A binder for this FAS1 domain-containing protein from Bacteroidota faces a mixed surface, much of it loop, where aromatic and aliphatic side chains lie among amides, hydroxyls and charges. The chemical problem is to cover the greasy groups without leaving their polar neighbours short of partners.

Target sequence: MTRKIKILTAVSALMLLATVACKKSYTIGGSTFTAQVNMTTYDYLKTNHLFDTLVMMIDKAGLKDELNQAGTFFAFSNYSIRNYVNAKGDDLRIIRNNENMPYTFDSLNLPALKDSLRSYMFTDRFTRDNITRNGLWRPSRNGEYRLMQLIPTTDYTNQNVFTTEPQYIYFTKIIALPGHPVPADSTQLPSVVDEQRLGNLCQTTGIITTTGVLHVLANSHTFNFYDNNH

Starting minibinder, 75 residues: MDRELIEKAKKVALKYLKEKFGIEAEVVGKPVIFDDNVVFVAEPKNIDEDIYLFVTVDLDGLEDLIEVQASEKKS

Co-folded model of the target and the binder:
């Protein structure tokens, strides 16, 4: 009887220790369910029809080997390139005063987009584990800086049952405006006004390939952050 | 939004959890939609952790473009 009581007490105490450890504040929303694929980033993009246009741009720009170097790539779907073609075609029709001018993907000079594509490539490794809410202000391979932030959604605030809401990686270009330069370093980020921020969330993040980390921008992203002001 | 497409995406999400992680789950609540993506909240039935899973499915990519995040339940 006494020995059985001591054993039950020890087992119960161990179970209580395990539950207490599990209840401590956890960092959730990082790498809990990371996709790992046994192929290069380039080969992974080729397996999915949503990246057919991106793969063609990488090929014509001669960027396959650079893409497969260690680092991070922010990929975009065919929709992001369609958004770019539509916006650029609209601007050119206005500039040339020709509302019927055809402008399609085939109108693009793909080799000339090489540096624009390199603005999505980073030597740094960016995951949910090292991206913060305040963000990382880091240079891409073309030298242009991008802001990466891990931002929780508010879409579930009426479901008060989660310890942490879903968090999205936001990928943001910061433009210069009169009196508001592009930040020289991360200490200048608090001076950035909302009108300088051209940002999109990533719909899929943390895909670990044999050559790096892959994130996928939302379909609403427009390639090169192109708008009518450019 | 196409209800048939969202129901297909729900089946894809649950199949993905089972095939990739061995998790059998049930979708709870209303899905959230953004940019042709749908986010399901799934409650696991066959694991001993008190978590919710957020499964994001691209409605065009389906099983080819999915993400899973986890959050612990409030106690």
């Amino acid at each position: 009887m006494t020995r059985k009581i001591k054993i039950l007490t020890a087992v119960s105490a161990l179970m209580l220790l395990a539950t207490v450890a599990c209840k401590k504040s956890y960092t959730i929303g990082g790498s809990t369910f990371t996709a790992q694929v046994n192929m290069t980033t380039y080969d992974y993009l080729k397996t999915n029809h949503l990246f057919d246009t991106l793969v063609m741009m990488i090929d014509k720009a001669g960027l396959k080997d650079e893409l497969n170097q260690a680092g991070t790539f922010f990929a975009f779907s065919n929709y992001s390139i369609r958004n770019y073609v539509n916006a650029k075609g609209d601007d050119l029709r206005i500039i040339r005063n020709n509302e019927n001018m055809p402008y399609t993907f085939d109108s693009l000079n793909l080799p000339a987009l090489k540096d624009s594509l390199r603005s999505y490539m980073f030597t740094d490794r960016f995951t949910r584990d090292n991206i913060t809410r305040n963000g990382l202000w880091r240079p891409s391979r073309n030298g242009e800086y991008r802001l990466m932030q891990l931002i929780p959604t508010t879409d579930y605030t009426n479901q008060n049952v989660f310890t942490t809401e879903p968090q999205y990686i936001y990928f943001t270009k910061i433009i210069a405006l009169p009196g508001h330069p592009v930040p020289a370093d991360s200490t200048q980020l608090p001076s950035v006004v909302d009108e300088q921020r051209l940002g999109n969330l990533c719909q899929t993040t943390g895909i670990i390939t044999t050559t790096g980390v892959l994130h996928v921008l939302a379909n609403s992203h427009t390639f090169n952050f192109y708008d009518n002001n450019h | 939004m196409d209800r048939e497409l969202i129901e297909k995406a729900k089946k894809v999400a649950l199949k993905y959890l089972k095939e990739k992680f061995g998790i059998e789950a049930e979708v709870v609540g209303k899905p959230v939609i953004f940019d042709d993506n749908v986010v399901f909240v799934a409650e696991p039935k066959n694991i001993d952790e008190d978590i919710y899973l957020f499964v994001t499915v691209d409605l065009d990519g389906l099983e080819d473009l999915i993400e899973v995040q986890a959050s612990e339940k409030k106690s």

All structures and binding effects here are model predictions, and experiments might show otherwise. Each mutant is compared with the baseline, the best design so far.

Mutant: L65N, in the binder's fifth strand; predicted classification: affinity-reducing. Leucine rests against target T204 and V216, whereas asparagine lies against target Q203 and hydrogen-bonds to it through the backbone. New polar contacts apparently do not repay the lost nonpolar packing.

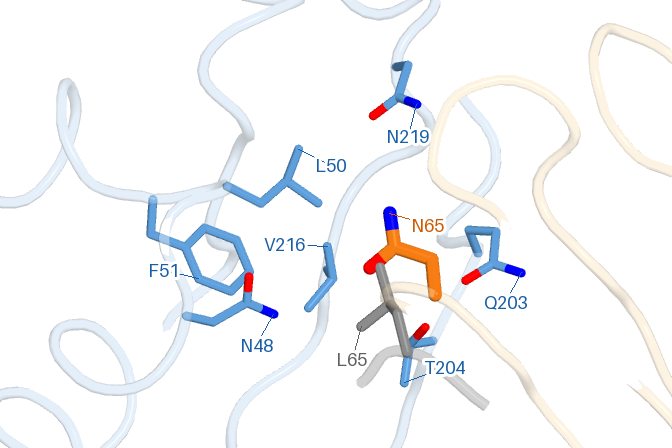
L65N near target Q203, T204 and V216, with the old side chain gray, the new one orange and target residues blue. Only one of the repeated predictions is pictured each time, with dashes for its possible hydrogen bonds; the description keeps to bonds found in a majority of the models.

The binder receives F54Q in strand four and D60S in a loop, and the predicted outcome for binding is a decline. Glutamine keeps the ring's contacts with target Y156 and P166 but loses F162. Serine gives up target L50 and hydrogen-bonds to N219 instead of Y79. Either swap could be responsible.

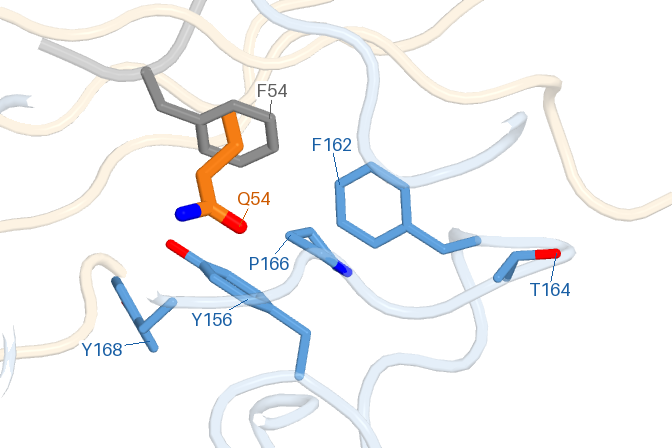
F54Q beside target Y156, F162 and P166.

If L53E in strand four and K74Q in the tail are engineered into the binder, the target is expected to find it a far looser partner. No reliable complex emerges. In the baseline, L53 covers target F33, while K74 hydrogen-bonds to target N160 and runs along V161 to T163. A carboxylate beside a phenyl ring is a plausible liability, though the tail may also contribute.

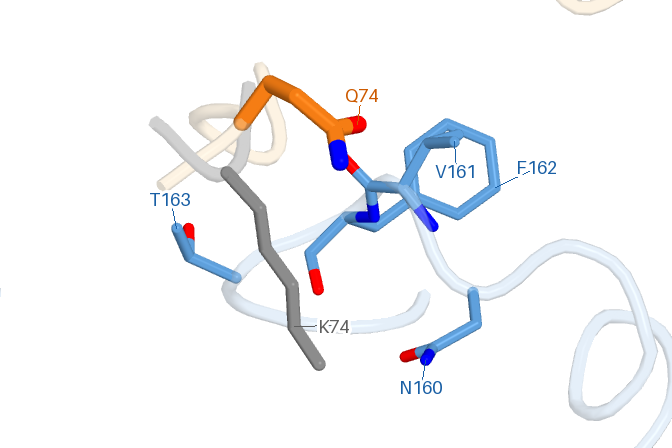
K74Q, laid onto the baseline pose, along target N160 to T163.

The computed binding outcome for E72P, in strand five, is roughly a wash. Proline trades contact with target I28 for T163, and the backbone-to-backbone hydrogen bond with T163 survives, suggesting that the main chain matters most here. The baseline keeps glutamate.

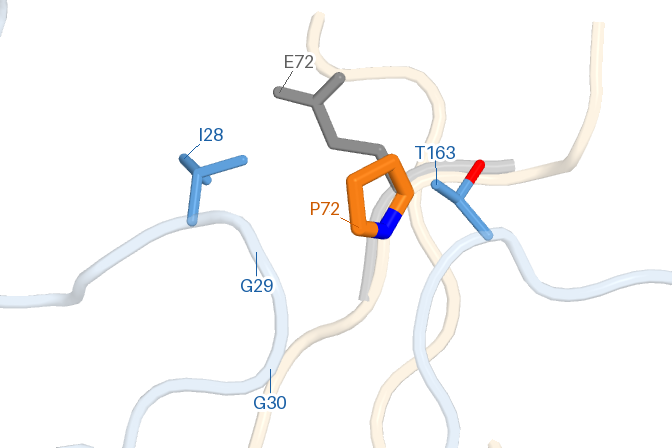
E72P near target I28 and T163, with the old binder laid onto the new pose.

Mutant: L65D with E72Q; predicted classification: strongly affinity-reducing. The binder cannot be placed with confidence. Since position 72 tolerates even proline, suspicion falls on aspartate, which brings charge to where leucine meets target T204 and V216.

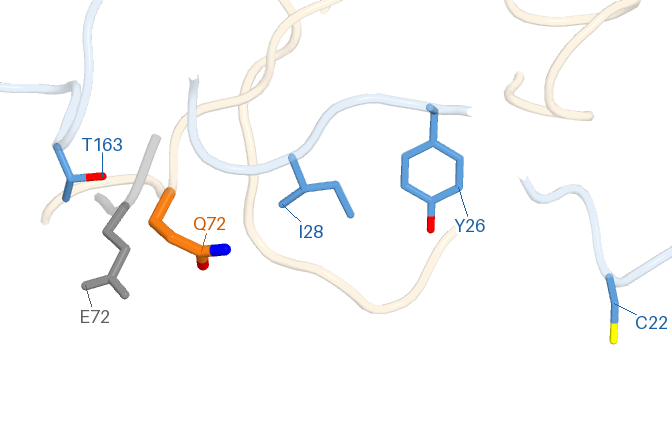
E72Q near target Y26, I28 and T163.

Strand three receives V39L, and the modelled outcome for binding is an improvement. Valine only grazes target Y156 and Y168; the longer leucine reaches P166, probably filling space beside that nonpolar ring. Binder S71 also gains target T164, although binder F34 and F54 lose target Q203 and Y156, respectively. V39L enters the baseline.

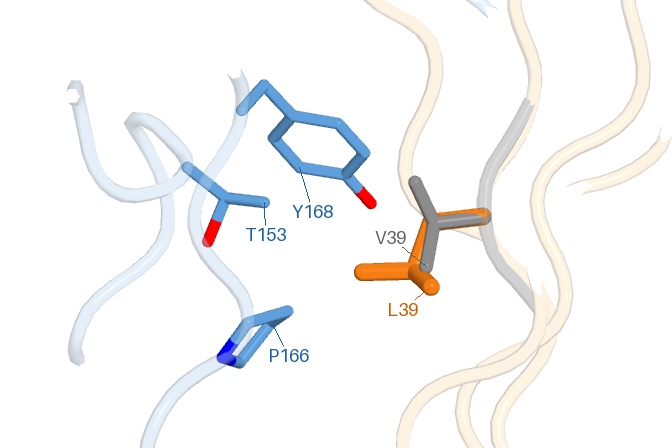
V39L near target P166 and Y168, with the old binder laid onto the new pose.

If F34Y is built into strand two, the target is predicted to find the binder a looser partner. Phenylalanine nestles against target Y168 and L201. Tyrosine leaves both and hydrogen-bonds to target D155, as though satisfying the hydroxyl draws the ring from its hydrophobic seat.

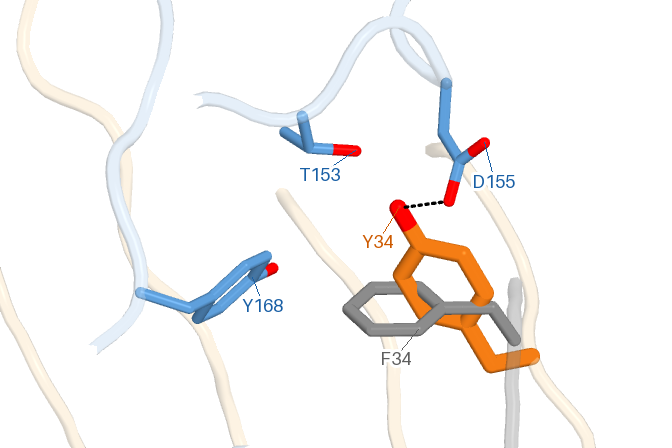
F34Y near target D155 and Y168, with the old binder laid onto the new pose.

The predicted binding outcome for Y52L with V68N, in strands four and five, is a large loss. No dependable pose remains to inspect. Leucine may poorly replace the ring lying on target V161 and F162. Binder V68 has no persistent contact in this baseline, but asparagine suits a strand less well than valine and could disturb the fold.

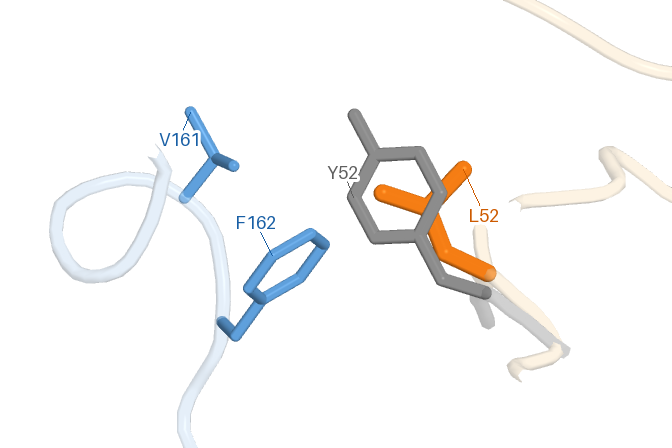
Y52L, laid onto the baseline pose, beside target V161 and F162.

Mutant: L65I; predicted classification: strongly affinity-reducing. In the current baseline, leucine touches target L50 and F51. Isoleucine keeps L50 but exchanges F51 for Q203. Hydrophobicity alone seems insufficient, and branching nearer the backbone may spoil the fit.

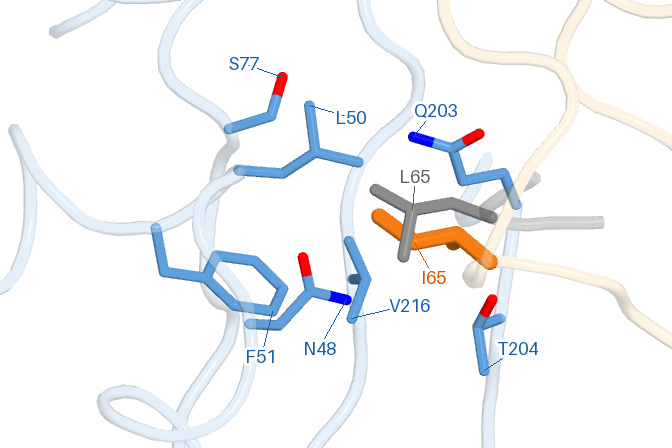
L65I among target L50, F51 and Q203.

Strand five receives A70I and E72D, and the computed outcome for binding is a steep decline. The complex is too uncertain to yield new contacts. Alanine just brushes target I28 and G30, so isoleucine may crowd that loop, while aspartate may unsettle the backbone pairing with target T163.

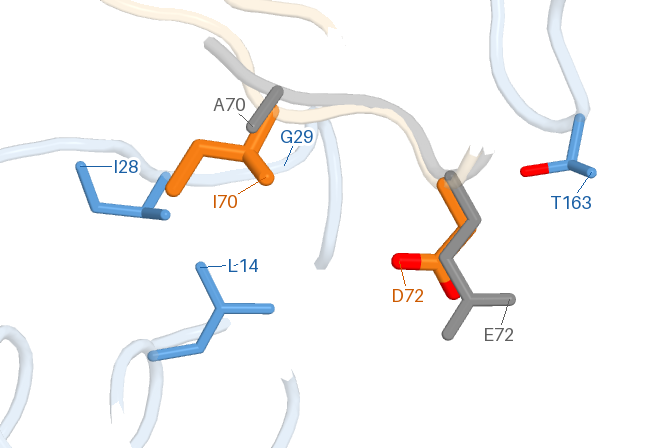
A70I and E72D, laid onto the baseline pose, near target I28, G29 and T163.

With D60T and V68S engineered in, the binder is expected to be a far looser partner. It finds no convincing placement. The old contacts do not explain this, since D60 only skims target Y79 and V68 has no lasting partner. Another polar replacement at binder position 68 hints at a structural role for valine without isolating it.

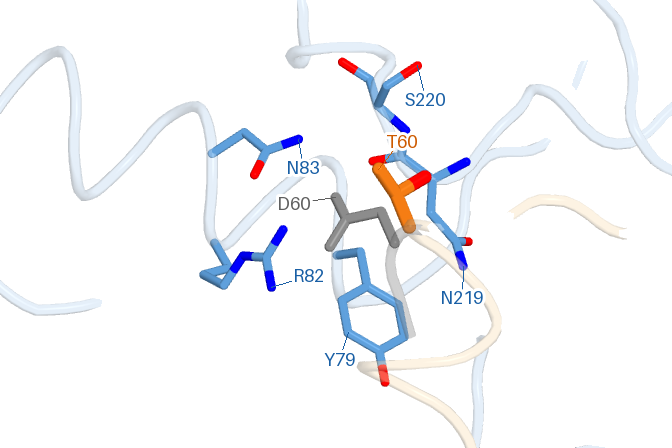
D60T, laid onto the baseline pose, near target Y79 and N219.

Against the baseline, the predicted binding outcome for Y52F with D58N, both in strand four, is a gain. Phenylalanine retains target V161 and F162, so the hydroxyl looks dispensable. Where aspartate hardly reaches target Q203, asparagine sits against it and forms a hydrogen bond, plausibly because an amide can both donate and accept. Binder D36 also gains a hydrogen bond to target N219. Both swaps carry forward, their contributions unseparated.

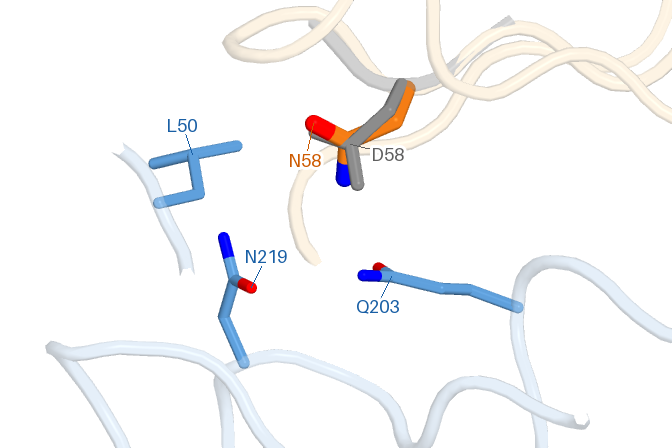
D58N near target Q203 and N219, with the old binder laid onto the new pose.

Mutant: F34Y with L53R; predicted classification: strongly affinity-reducing. Tyrosine keeps target L201 but loses Y168, and arginine abandons target F33. The pose shifts, and binder T56 loses its hydrogen bond to target Y168. F34Y is already unfavorable alone, and the new charge may compound the damage.

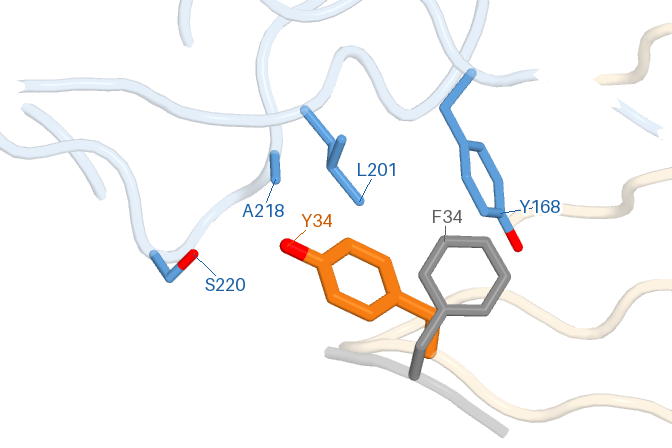
F34Y beside target Y168 and L201.

The binder receives K30A, in a loop, and F52H; the modelled outcome for binding is a decline. Position 30 stays at the fringe of target Y156, while histidine holds target F162 but loses V161. The smaller, more polar ring is the likelier cause.

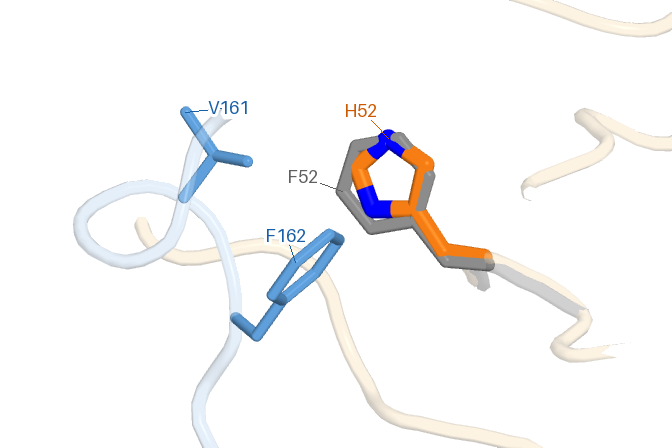
F52H beside target V161 and F162.

If L53A is introduced, the target is expected to find the binder an essentially unchanged partner. Contact with target F33 disappears at little apparent cost, so the earlier losses with L53E and L53R probably reflect added charge or the accompanying swaps. The baseline keeps leucine.

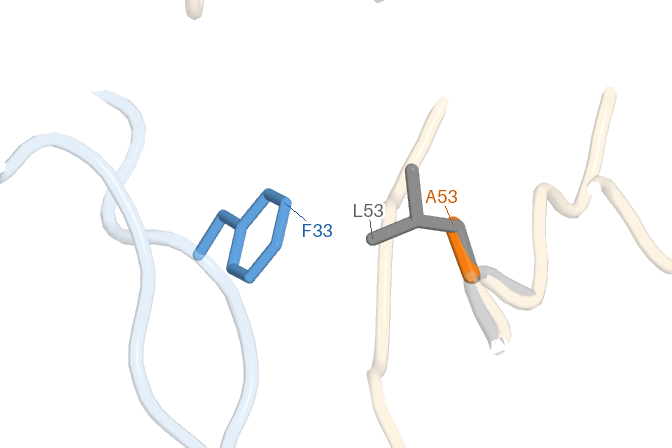
L53A beside target F33.

The computed binding outcome for I23V in a loop, with I66S in strand five, is a large loss. The shorter valine no longer holds target F33, and position 66 remains marginal to target T204. Binder D60 also loses a hydrogen bond to target N219. Lost coverage of F33 may matter, or serine may weaken the binder's own packing.

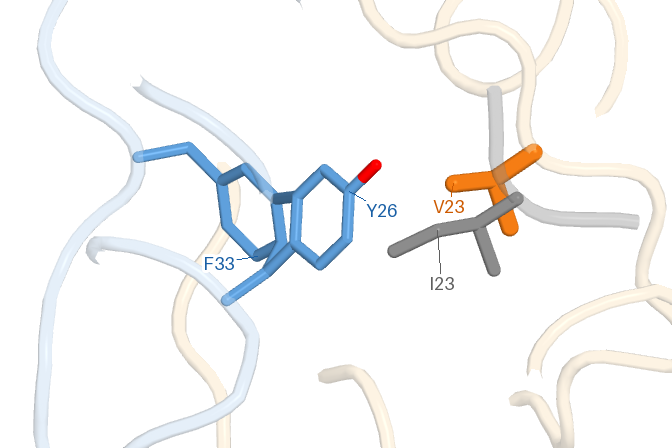
I23V near target Y26 and F33.

Mutant: G29L, in a loop, with F54A; predicted classification: affinity-enhancing. Where glycine has no stable contact, leucine lies across target Y156 and F162. Alanine keeps target P166 but releases F162 and E165. Elsewhere, binder I51 meets target Y26, and binder A70 pairs backbones with the target's G29. Leucine may take over coverage of the aromatic patch while the smaller residue lets the sheet settle, but neither swap is tested alone. Both are kept.

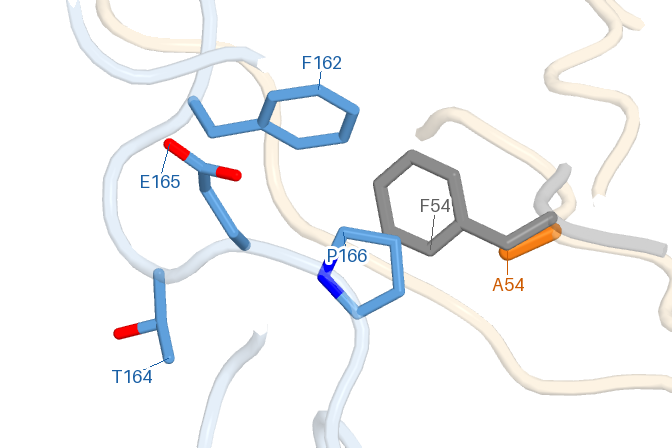
F54A near target F162, E165 and P166.

The best design carries G29L, V39L, Y52F, F54A and D58N. Its interface is confidently modelled, and its predicted binding is far better than that of the start.

Final sequence: MDRELIEKAKKVALKYLKEKFGIEAEVVLKPVIFDDNVLFVAEPKNIDEDIFLAVTVNLDGLEDLIEVQASEKKS

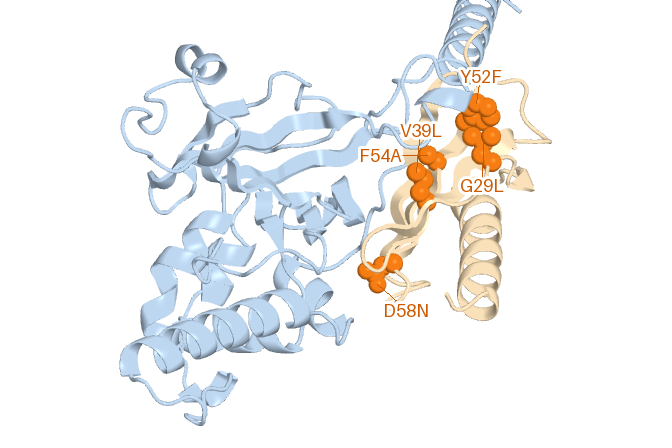
The final complex, with the target pale blue, the binder pale orange and side chains that differ from the start as orange spheres.

The predictions favor well-fitted nonpolar cover for target Y156, V161, F162 and P166, supplied by binder L29, L39, V41 and F52, with alanine sufficient at 54 alongside L29. They prefer phenylalanine to tyrosine at binder position 34, against target Y168 and L201, and specifically leucine at 65, against target F51 and T204. Around these patches, the favored design offers the amides N37 and N58 to target Q203, the carboxylate E67 to target R128, and backbone hydrogen bonds from positions 70, 72 and 74.

The clearest things to avoid in the binder are a hydroxyl on the ring at 34 and a polar or beta-branched residue at 65. More tentatively, because the evidence comes from paired swaps, the predictions disfavor charge at 53, leucine or histidine at 52, a shorter side chain at 23, polar residues at 66 and 68, and bulk at 70.